The starting design is a nanobody set against the helices of a DUF47 family protein from Mesorhizobium.

Target sequence: MTKKDSSAARTRAISAAVRRFPQFELAIYRLMDRSESFRDMCEELADAEFALSKVDEIRLELREPRRVEWEELVDRLVDEVGAVLNTDAVRKSATTPWPPR

Starting design: QVQLVESGGALVQPGGSLRLSCAASGFTFSSNSMRWYRQAPGKEREWVAGISKRGGTASYEDSVEGRFTISRDDARNTVYLQMNSLKPEDTAVYYCTKFSWDEETELGQHYWGQGTQVTVSS

Backbone model:
Amino acid sequence: MTKKDSSAARTRAISAAVRRFPQFELAIYRLMDRSESFRDMCEELADAEFALSKVDEIRLELREPRRVEWEELVDRLVDEVGAVLNTDAVRKSATTPWPPR
Amino acid sequence: QVQLVESGGALVQPGGSLRLSCAASGFTFSSNSMRWYRQAPGKEREWVAGISKRGGTASYEDSVEGRFTISRDDARNTVYLQMNSLKPEDTAVYYCTKFSWDEETELGQHYWGQGTQVTVSS
């Protein structure tokens, strides 16, 4: 894997998470560096959202079933990422003097 | 070719337990998150539980949290759903699923098994 490919995947993952949780932008950058499972979640979210953005390019009769399935998947991934970010925020508040937003 | 084969569904009394298995093949199992969905007669398919690739994180729908446990065995290419304290409302066909993104075609694909029937009835 080239450095360009790794950088692009990281950029897409960060962008997907920040779009949904702009209030956690600093935590997202930190967790992207420190947690493989968080990186994996954000990459999957980016992939699912991109697939959903292309749903109108598939066969007409499959568009609505696929849209419903993929929207549900995106909702689940957003919930999973959000749960990690909220848990991190609680730990951070208990151990560091970072002001909340 | 991707294959997902669920097993372990049965008829069980309320309060009972079942363990579902999903045997996976045709892809690199350890590089994929896995999820369980269920569909009751006349209802839409709903998400039940998910587990991240490599098993670092598990998540659950509220009504099953505390009763169901998702797990994976990457050496056996298998994902499990342990179901305890079963209720009649848990009656459904259970499906394991994966989502794959194909970078070459820029298309997502959602793969489903054929399902296994769980019936909770006195």
């Amino acid at each position: 894997m080239t450095k360009k490919d790794s950088s692009a995947a990281r950029t897409r993952a960060i962008s997907a998470a920040v779009r949904r949780f702009p209030q956690f932008e600093l935590a997202i950058y930190r967790l992207m560096d420190r947690s493989e499972s968080f990186r994996d979640m954000c990459e999957e979210l980016a992939d699912a959202e991109f697939a959903l953005s292309k749903v109108d390019e598939i066969r007409l009769e499959l568009r609505e079933p696929r849209r419903v399935e993929w929207e549900e998947l995106v909702d689940r991934l957003v919930d999973e990422v959000g749960a990690v970010l909220n848990t991190d925020a609680v730990r951070k508040s208990a151990t560091t003097p970072w002001p909340p937003r | 070719q991707v294959q997902l084969v669920e097993s372990g569904g049965a008829l069980v009394q309320p309060g009972g337990s079942l363990r579902l298995s999903c045997a996976a093949s045709g892809f690199t199992f350890s590089s994929n998150s896995m999820r369980w969905y269920r569909q009751a007669p006349g209802k839409e398919r709903e998400w039940v539980a998910g587990i991240s690739k490599r098993g670092g994180t598990a998540s659950y729908e509220d009504s099953v949290e505390g009763r169901f446990t998702i797990s994976r065995d990457d050496a056996r290419n298998t994902v499990y759903l342990q179901m305890n304290s079963l209720k009649p409302e848990d009656t459904a066909v259970y499906y394991c699923t994966k989502f794959s993104w194909d970078e070459e075609t820029e298309l997502g694909q959602h793969y489903w098994g054929q399902g296994t029937q769980v019936t909770v009835s006195s």

All structures and outcomes described here are computed predictions, unverified by measurement. Numbering is sequential along each chain and follows no antibody scheme.

The site is rich in acidic residues. From the binder's CDR1, Ser33 hydrogen-bonds to target Glu44, and Arg35 forms salt bridges with Glu44 and Glu80. From CDR2, Lys53 pairs with target Asp40, and Arg54 with Glu36 and Asp40. CDR3 lays Phe99 and Trp101 across a more hydrophobic patch that includes target Phe50, Ala51, Trp70 and Leu73. Framework residues Tyr37, Trp47 and Trp112 rest on target Glu72, Arg76 and Glu69, respectively.

Each trial makes one replacement in the incumbent, the best design so far.

## Trial 1: His110 to Phe

Binder His110, in CDR3, only grazes target Glu69 and Trp70. Grafting Phe onto the incumbent leaves its predicted grip essentially unchanged. The new ring lies against target Glu69, Trp70 and Leu73, but binder Arg35 loses its salt bridge to Glu80 and binder Tyr37 leaves Glu72, perhaps cancelling the gain.

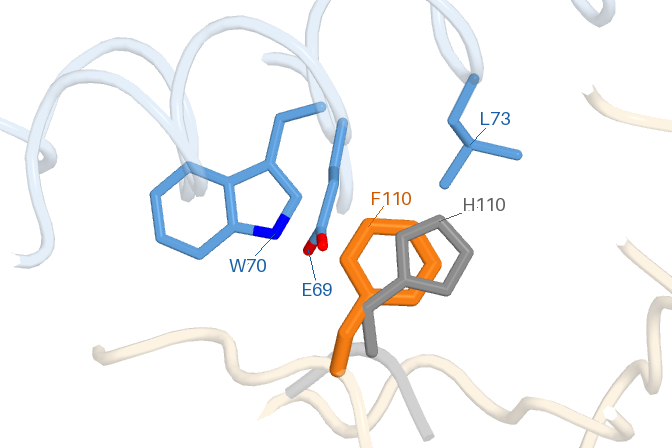
His110 (gray) to Phe (orange), with target Glu69, Trp70 and Leu73 in blue. The close-ups each come from a single predicted structure, whose polar contacts are dashed; the description keeps to bonds found in a majority of the models.

## Trial 2: Lys53 to Gln

Binder Lys53 lies against target Asp40 and forms a salt bridge with it. With Gln in place, predicted binding is about the same as the incumbent's. Gln keeps the packing without the charge, suggesting that this salt bridge is dispensable.

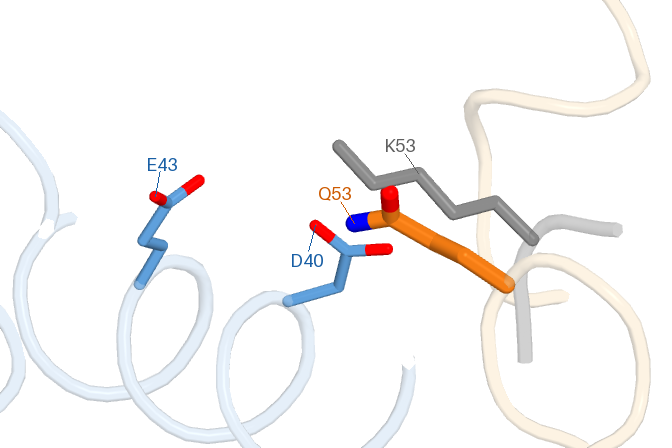
Lys53 to Gln, beside target Asp40 and Glu43.

## Trial 3: Arg54 to Gly

Binder Arg54 pairs with target Glu36 and Asp40. Modelled engagement of the target wanes with Gly, and the variant cannot be placed with confidence. Loss of the salt bridges is a plausible cause, as is a more flexible CDR2.

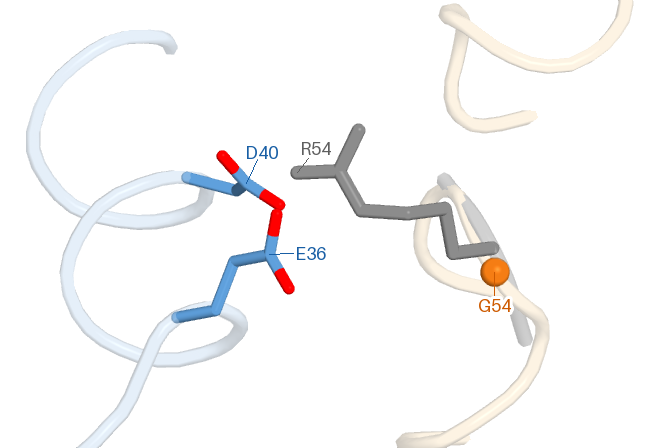
Arg54 to Gly, overlaid on the incumbent's pose near target Glu36 and Asp40.

## Trial 4: His110 to Arg

Binder His110, still brushing target Glu69 and Trp70, now becomes Arg. In predicted binding, the advantage goes to the variant, which becomes the incumbent. Arg stretches along target Glu69, Trp70 and Leu73 and forms a salt bridge with Glu72, though some contacts elsewhere lapse. Phe offers similar packing without benefit, so the charge probably makes the difference.

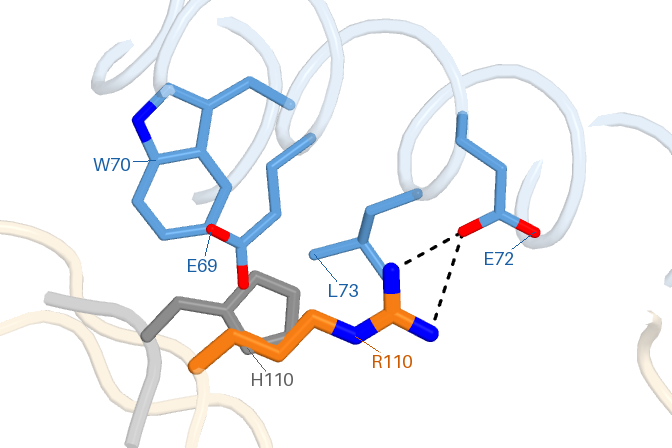
His110 to Arg, with target Glu69, Trp70, Glu72 and Leu73.

## Trial 5: Ser33 to Asn

Binder Ser33 hydrogen-bonds to target Glu44. According to the prediction, the Asn variant binds much as the incumbent does, and Ser stays. Asn preserves the bond and adds some packing on Glu44, so another small, neutral donor appears acceptable.

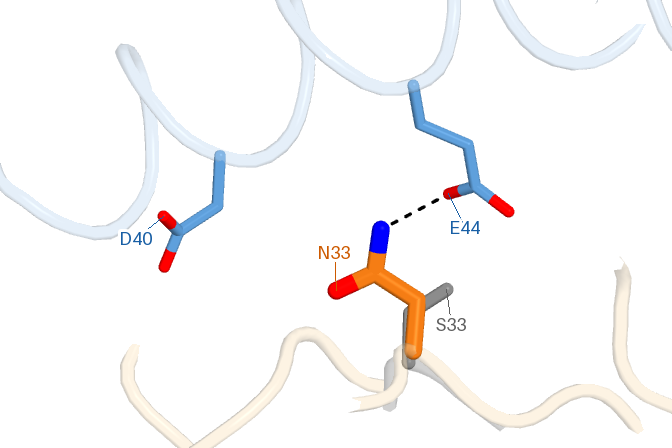
Ser33 to Asn, near target Asp40 and Glu44.

## Trial 6: Trp101 to Phe

Binder Trp101 covers target Asp47, Phe50 and Ala51. Predicted affinity is improved with Phe, and the replacement is carried forward. The smaller ring touches the same residues, so the contacts do not explain the gain.

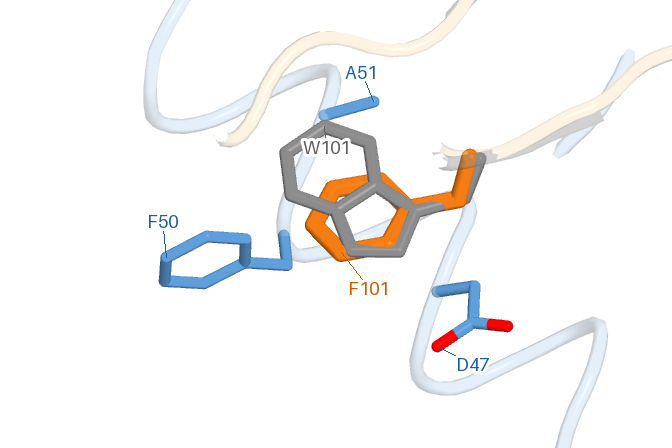
Trp101 to Phe, against target Asp47, Phe50 and Ala51.

## Trial 7: Gln109 to Glu

Binder Gln109, in CDR3, makes only glancing contact with target Trp70. Introducing Glu leaves the incumbent's modelled grip about where it was. A salt bridge forms with target Arg66, but it may only repay the cost of drawing the charges out of water.

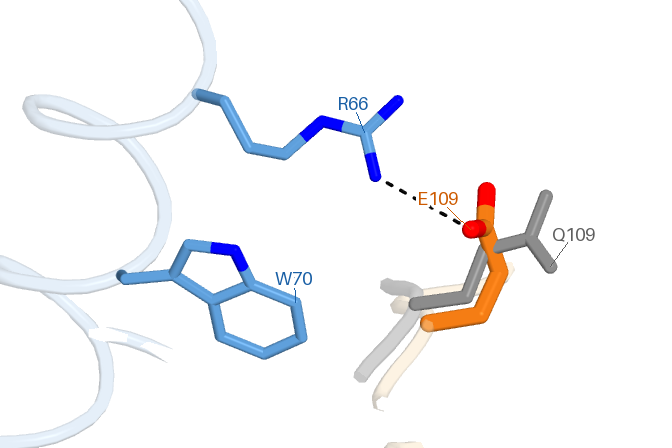
Gln109 to Glu, with target Arg66 and Trp70.

## Trial 8: Ser52 to Tyr

Binder Ser52, in CDR2, scarcely reaches target Ser37. With Tyr in place, computed binding is weaker than the incumbent's. Yet the ring meets target Met41, Leu77 and Glu80, and a hydrogen bond forms to Glu80. These added contacts leave the loss unexplained, although fitting in so much bulk may carry a cost.

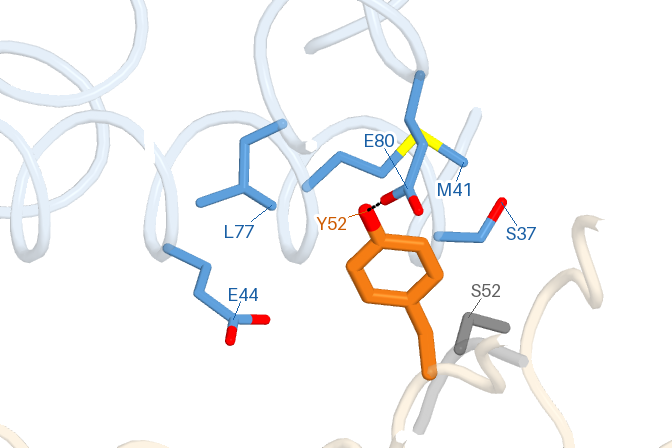
Ser52 to Tyr, among target Ser37, Met41, Leu77 and Glu80.

## Trial 9: Glu106 to Asp

In the incumbent's CDR3, Glu106 rests on target Phe50 and pairs with Lys54. Predicted engagement wanes with Asp. The Phe50 contact survives but the salt bridge does not, probably because Asp, shorter by a methylene group, cannot carry its charge far enough.

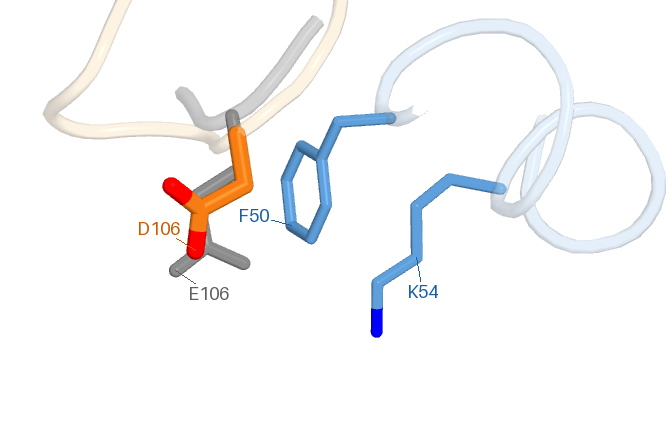
Glu106 to Asp, beside target Phe50 and Lys54.

## Trial 10: Phe99 to Tyr

Binder Phe99 now sits among target Glu44, Trp70, Leu73 and Leu77. Against the Tyr variant, the incumbent has a large advantage in predicted binding. Tyr keeps Trp70 and Leu73 but trades the others for target Asp47 and Ala48, bonding to the Asp47 backbone, while binder Glu106 loses its salt bridge. The hydroxyl's need for a partner may pull the ring from a better seat.

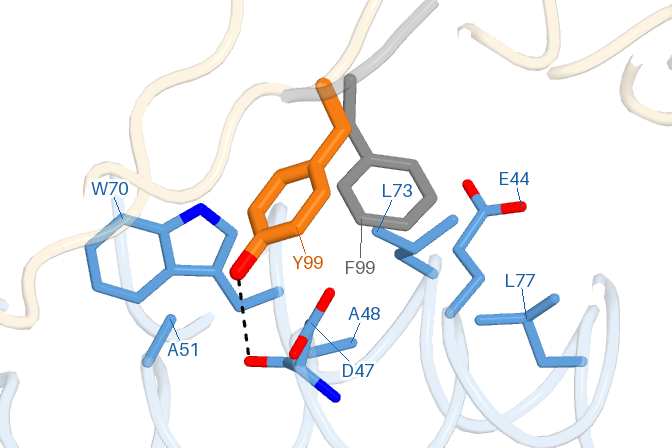
Phe99 to Tyr, among target Glu44, Asp47, Ala48, Trp70, Leu73 and Leu77.

## Trial 11: Thr57 to Phe

Binder Thr57, in CDR2, hydrogen-bonds to target Ser37 and touches Met41. The Phe variant is predicted to bind worse than the incumbent. It spans target Met41, Glu80 and Val84 but gives up the hydrogen bond, and binder Phe101 and Glu106 part from target Phe50. Bulk in CDR2 may thus disturb the seating of CDR3.

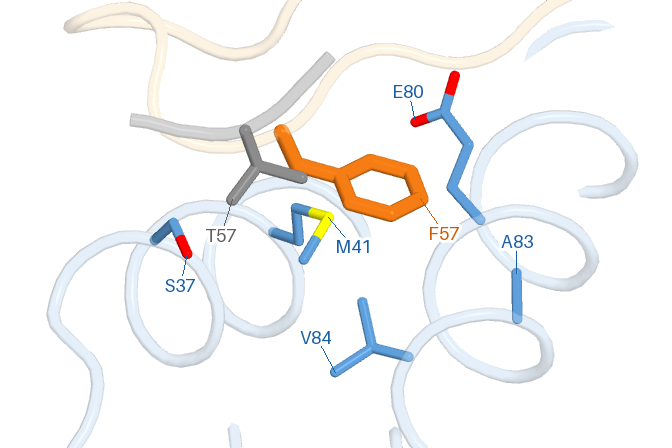
Thr57 to Phe, with target Ser37, Met41, Glu80 and Val84.

## Trial 12: Gly56 to Asp

Binder Gly56, in CDR2, has no lasting contact with the target. Computed affinity is improved with Asp, and this variant becomes the incumbent. Asp takes over the hydrogen bond to target Ser37 from binder Thr57. A carboxylate may be the better partner for that hydroxyl, or replacing Gly may steady the loop.

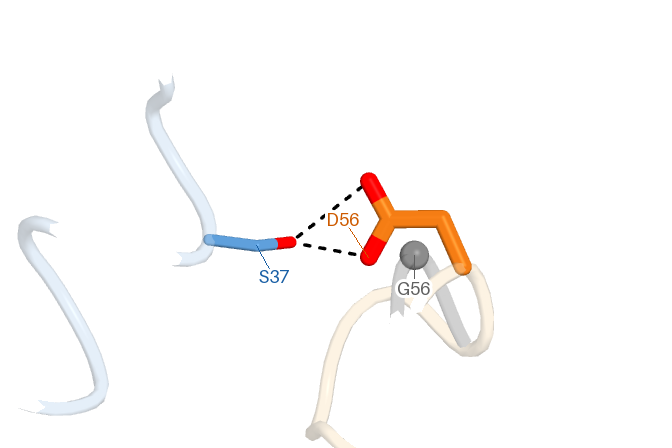
Gly56 to Asp, beside target Ser37.

## Trial 13: Glu103 to Tyr

Binder Glu103, in CDR3, just skims target Arg12. Grafting Tyr onto the incumbent makes little difference to its expected grip. Tyr hydrogen-bonds to target Arg12 and Asp47 and lies against them and Phe50. Why these contacts bring no gain is unclear.

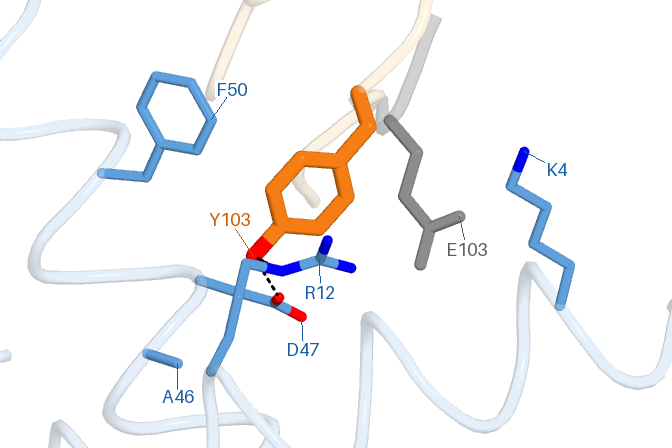
Glu103 to Tyr, near target Arg12, Asp47 and Phe50.

## Trial 14: Ser33 to Tyr

Binder Ser33 retains its hydrogen bond to target Glu44. With Tyr in its place, predicted binding is far weaker than the incumbent's. Tyr abandons Glu44 to lie on target Asp40 and Met41 and bond to the Ser37 backbone. Unlike Asn, it seems too long to serve the original partner.

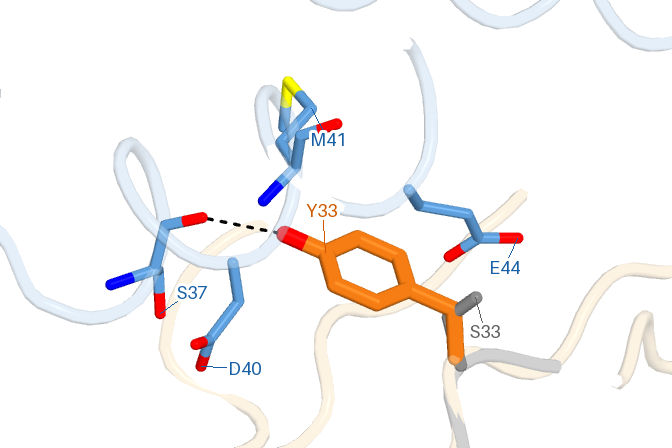
Ser33 to Tyr, with target Ser37, Asp40, Met41 and Glu44.

## Trial 15: Arg110 to Phe

Binder Arg110 lies along target Glu69, Trp70 and Leu73, pairs with Glu72 and hydrogen-bonds to the Glu69 backbone. Modelled engagement falls sharply with Phe. The packing remains while the polar links vanish, which points to those links as the source of Arg's advantage.

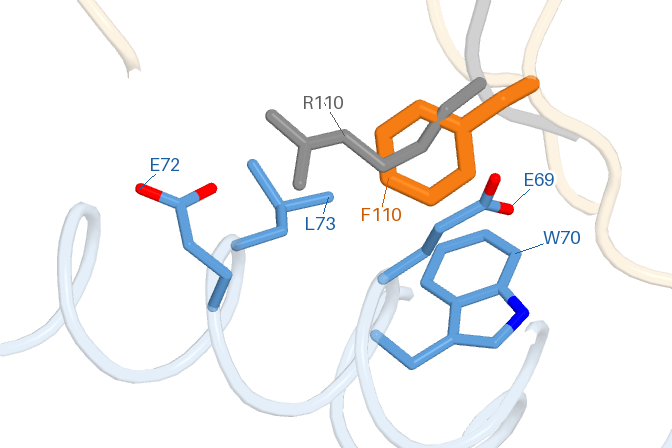
Arg110 to Phe, against target Glu69, Trp70, Glu72 and Leu73.

## Trial 16: Ser33 to Asp

Binder Ser33, the hydrogen-bond partner of target Glu44, now becomes Asp. The comparison of predicted binding goes heavily to the incumbent. Asp puts a negative charge close to Glu44, and binder Glu106 loses its salt bridge. Since the similarly sized Asn is tolerated, repulsion is the likely cause.

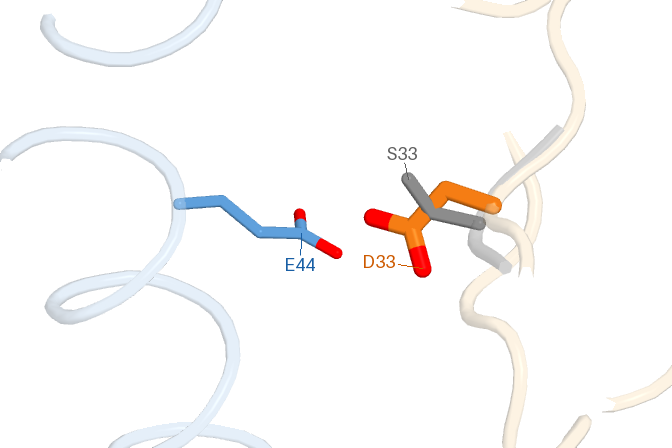
Ser33 to Asp, beside target Glu44.

## Trial 17: Arg110 to Met

Met replaces binder Arg110, which combines packing with polar links to target Glu69 and Glu72. According to the prediction, the variant binds far worse than the incumbent. Met touches target Glu69 and Leu73 but loses Trp70 and the polar links. A long, flexible chain without the charged tip is apparently not enough.

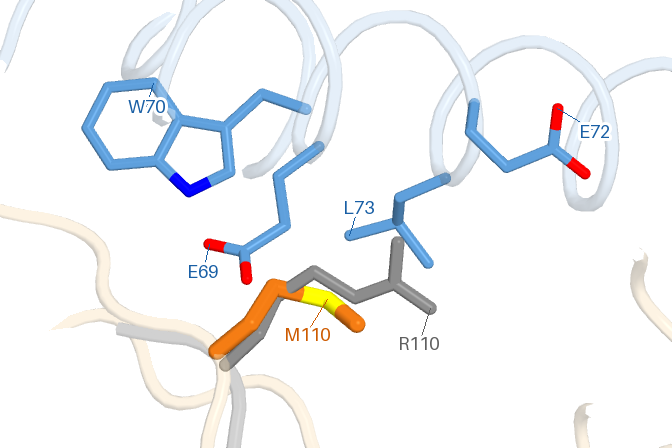
Arg110 to Met, with target Glu69, Trp70, Glu72 and Leu73.

## Trial 18: Arg35 to Met

Binder Arg35 bridges target Glu44 and Glu80. Predicted affinity is severely compromised with Met, and no reliable arrangement of the complex emerges. A neutral side chain presumably leaves these carboxylates without a countercharge at the interface.

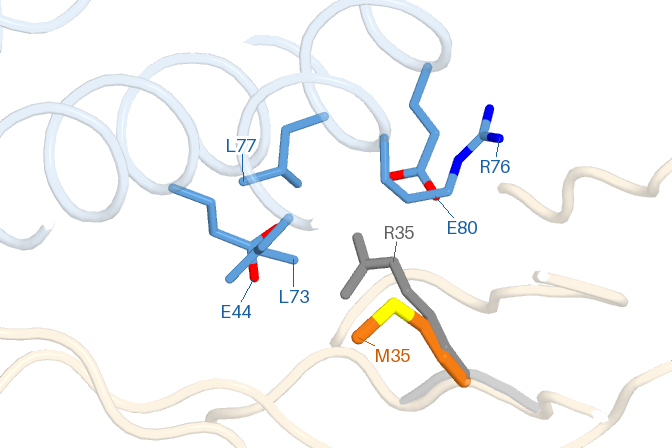
Arg35 to Met, overlaid on the incumbent's pose near target Glu44, Leu73 and Glu80.

## Trial 19: Arg110 to Asn

Binder Arg110 holds target Glu72 and the Glu69 backbone while lying across Trp70 and Leu73. Grafting Asn onto the incumbent greatly loosens its predicted grip. Asn touches Glu69 and hydrogen-bonds to Trp70 but misses Glu72, which also loses its bond to binder Tyr37. Polarity seems a poor substitute for reach and charge.

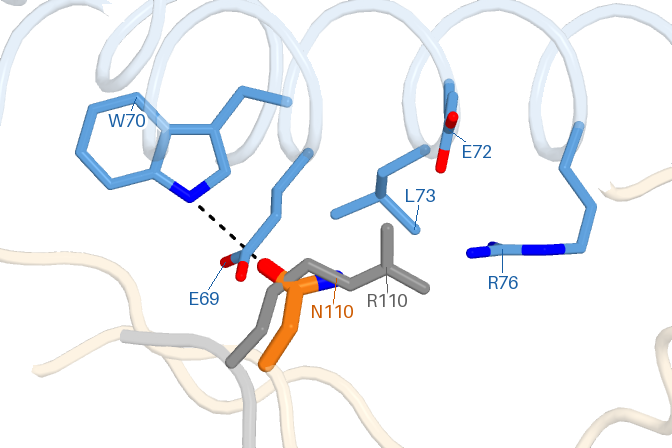
Arg110 to Asn, near target Glu69, Trp70, Glu72 and Leu73.

## What the target asks of a binder

The best design carries His110 to Arg, Trp101 to Phe and Gly56 to Asp, and is predicted to bind far better than the starting design, with a confidently modelled interface.

Final design: QVQLVESGGALVQPGGSLRLSCAASGFTFSSNSMRWYRQAPGKEREWVAGISKRGDTASYEDSVEGRFTISRDDARNTVYLQMNSLKPEDTAVYYCTKFSFDEETELGQRYWGQGTQVTVSS

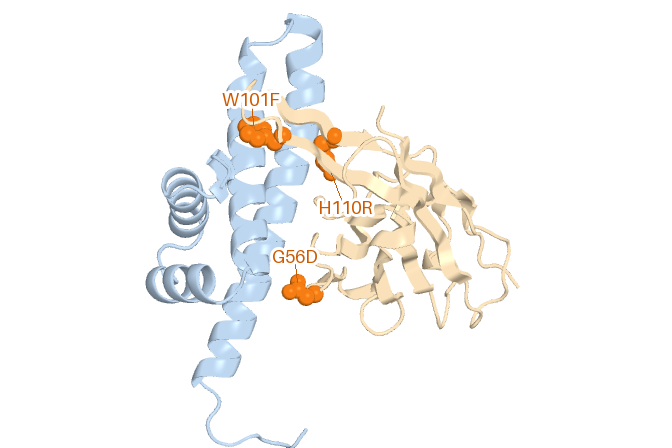
The final complex, with the target pale blue, the binder pale orange and binder Asp56, Phe101 and Arg110 as orange spheres.

The predictions favor long, positively charged side chains placed against the target's acidic residues: binder Arg35 at Glu44 and Glu80, Arg54 at Glu36 and Asp40, and Arg110 at Glu72. Charge preferences are local, however. Binder Lys53 can give way to Gln, and acidic residues suit positions with a complementary partner, as binder Asp56 has in target Ser37 and binder Glu106 in target Lys54.

On the hydrophobic patch, the predictions favor plain aromatic rings, with binder Phe99 against target Trp70, Leu73 and Leu77, and binder Phe101 against target Phe50. Binder position 33 calls for a small, neutral hydrogen-bond donor to target Glu44, either Ser or Asn.

They weigh against removing the binder's arginines at 35, 54 and 110, adding a hydroxyl at 99, shortening Glu106, placing a negative charge at 33, or putting large rings at 33, 52 or 57. Extra contacts alone are a poor guide to predicted affinity on this surface, where a side chain's charge and reach must match the partner it faces.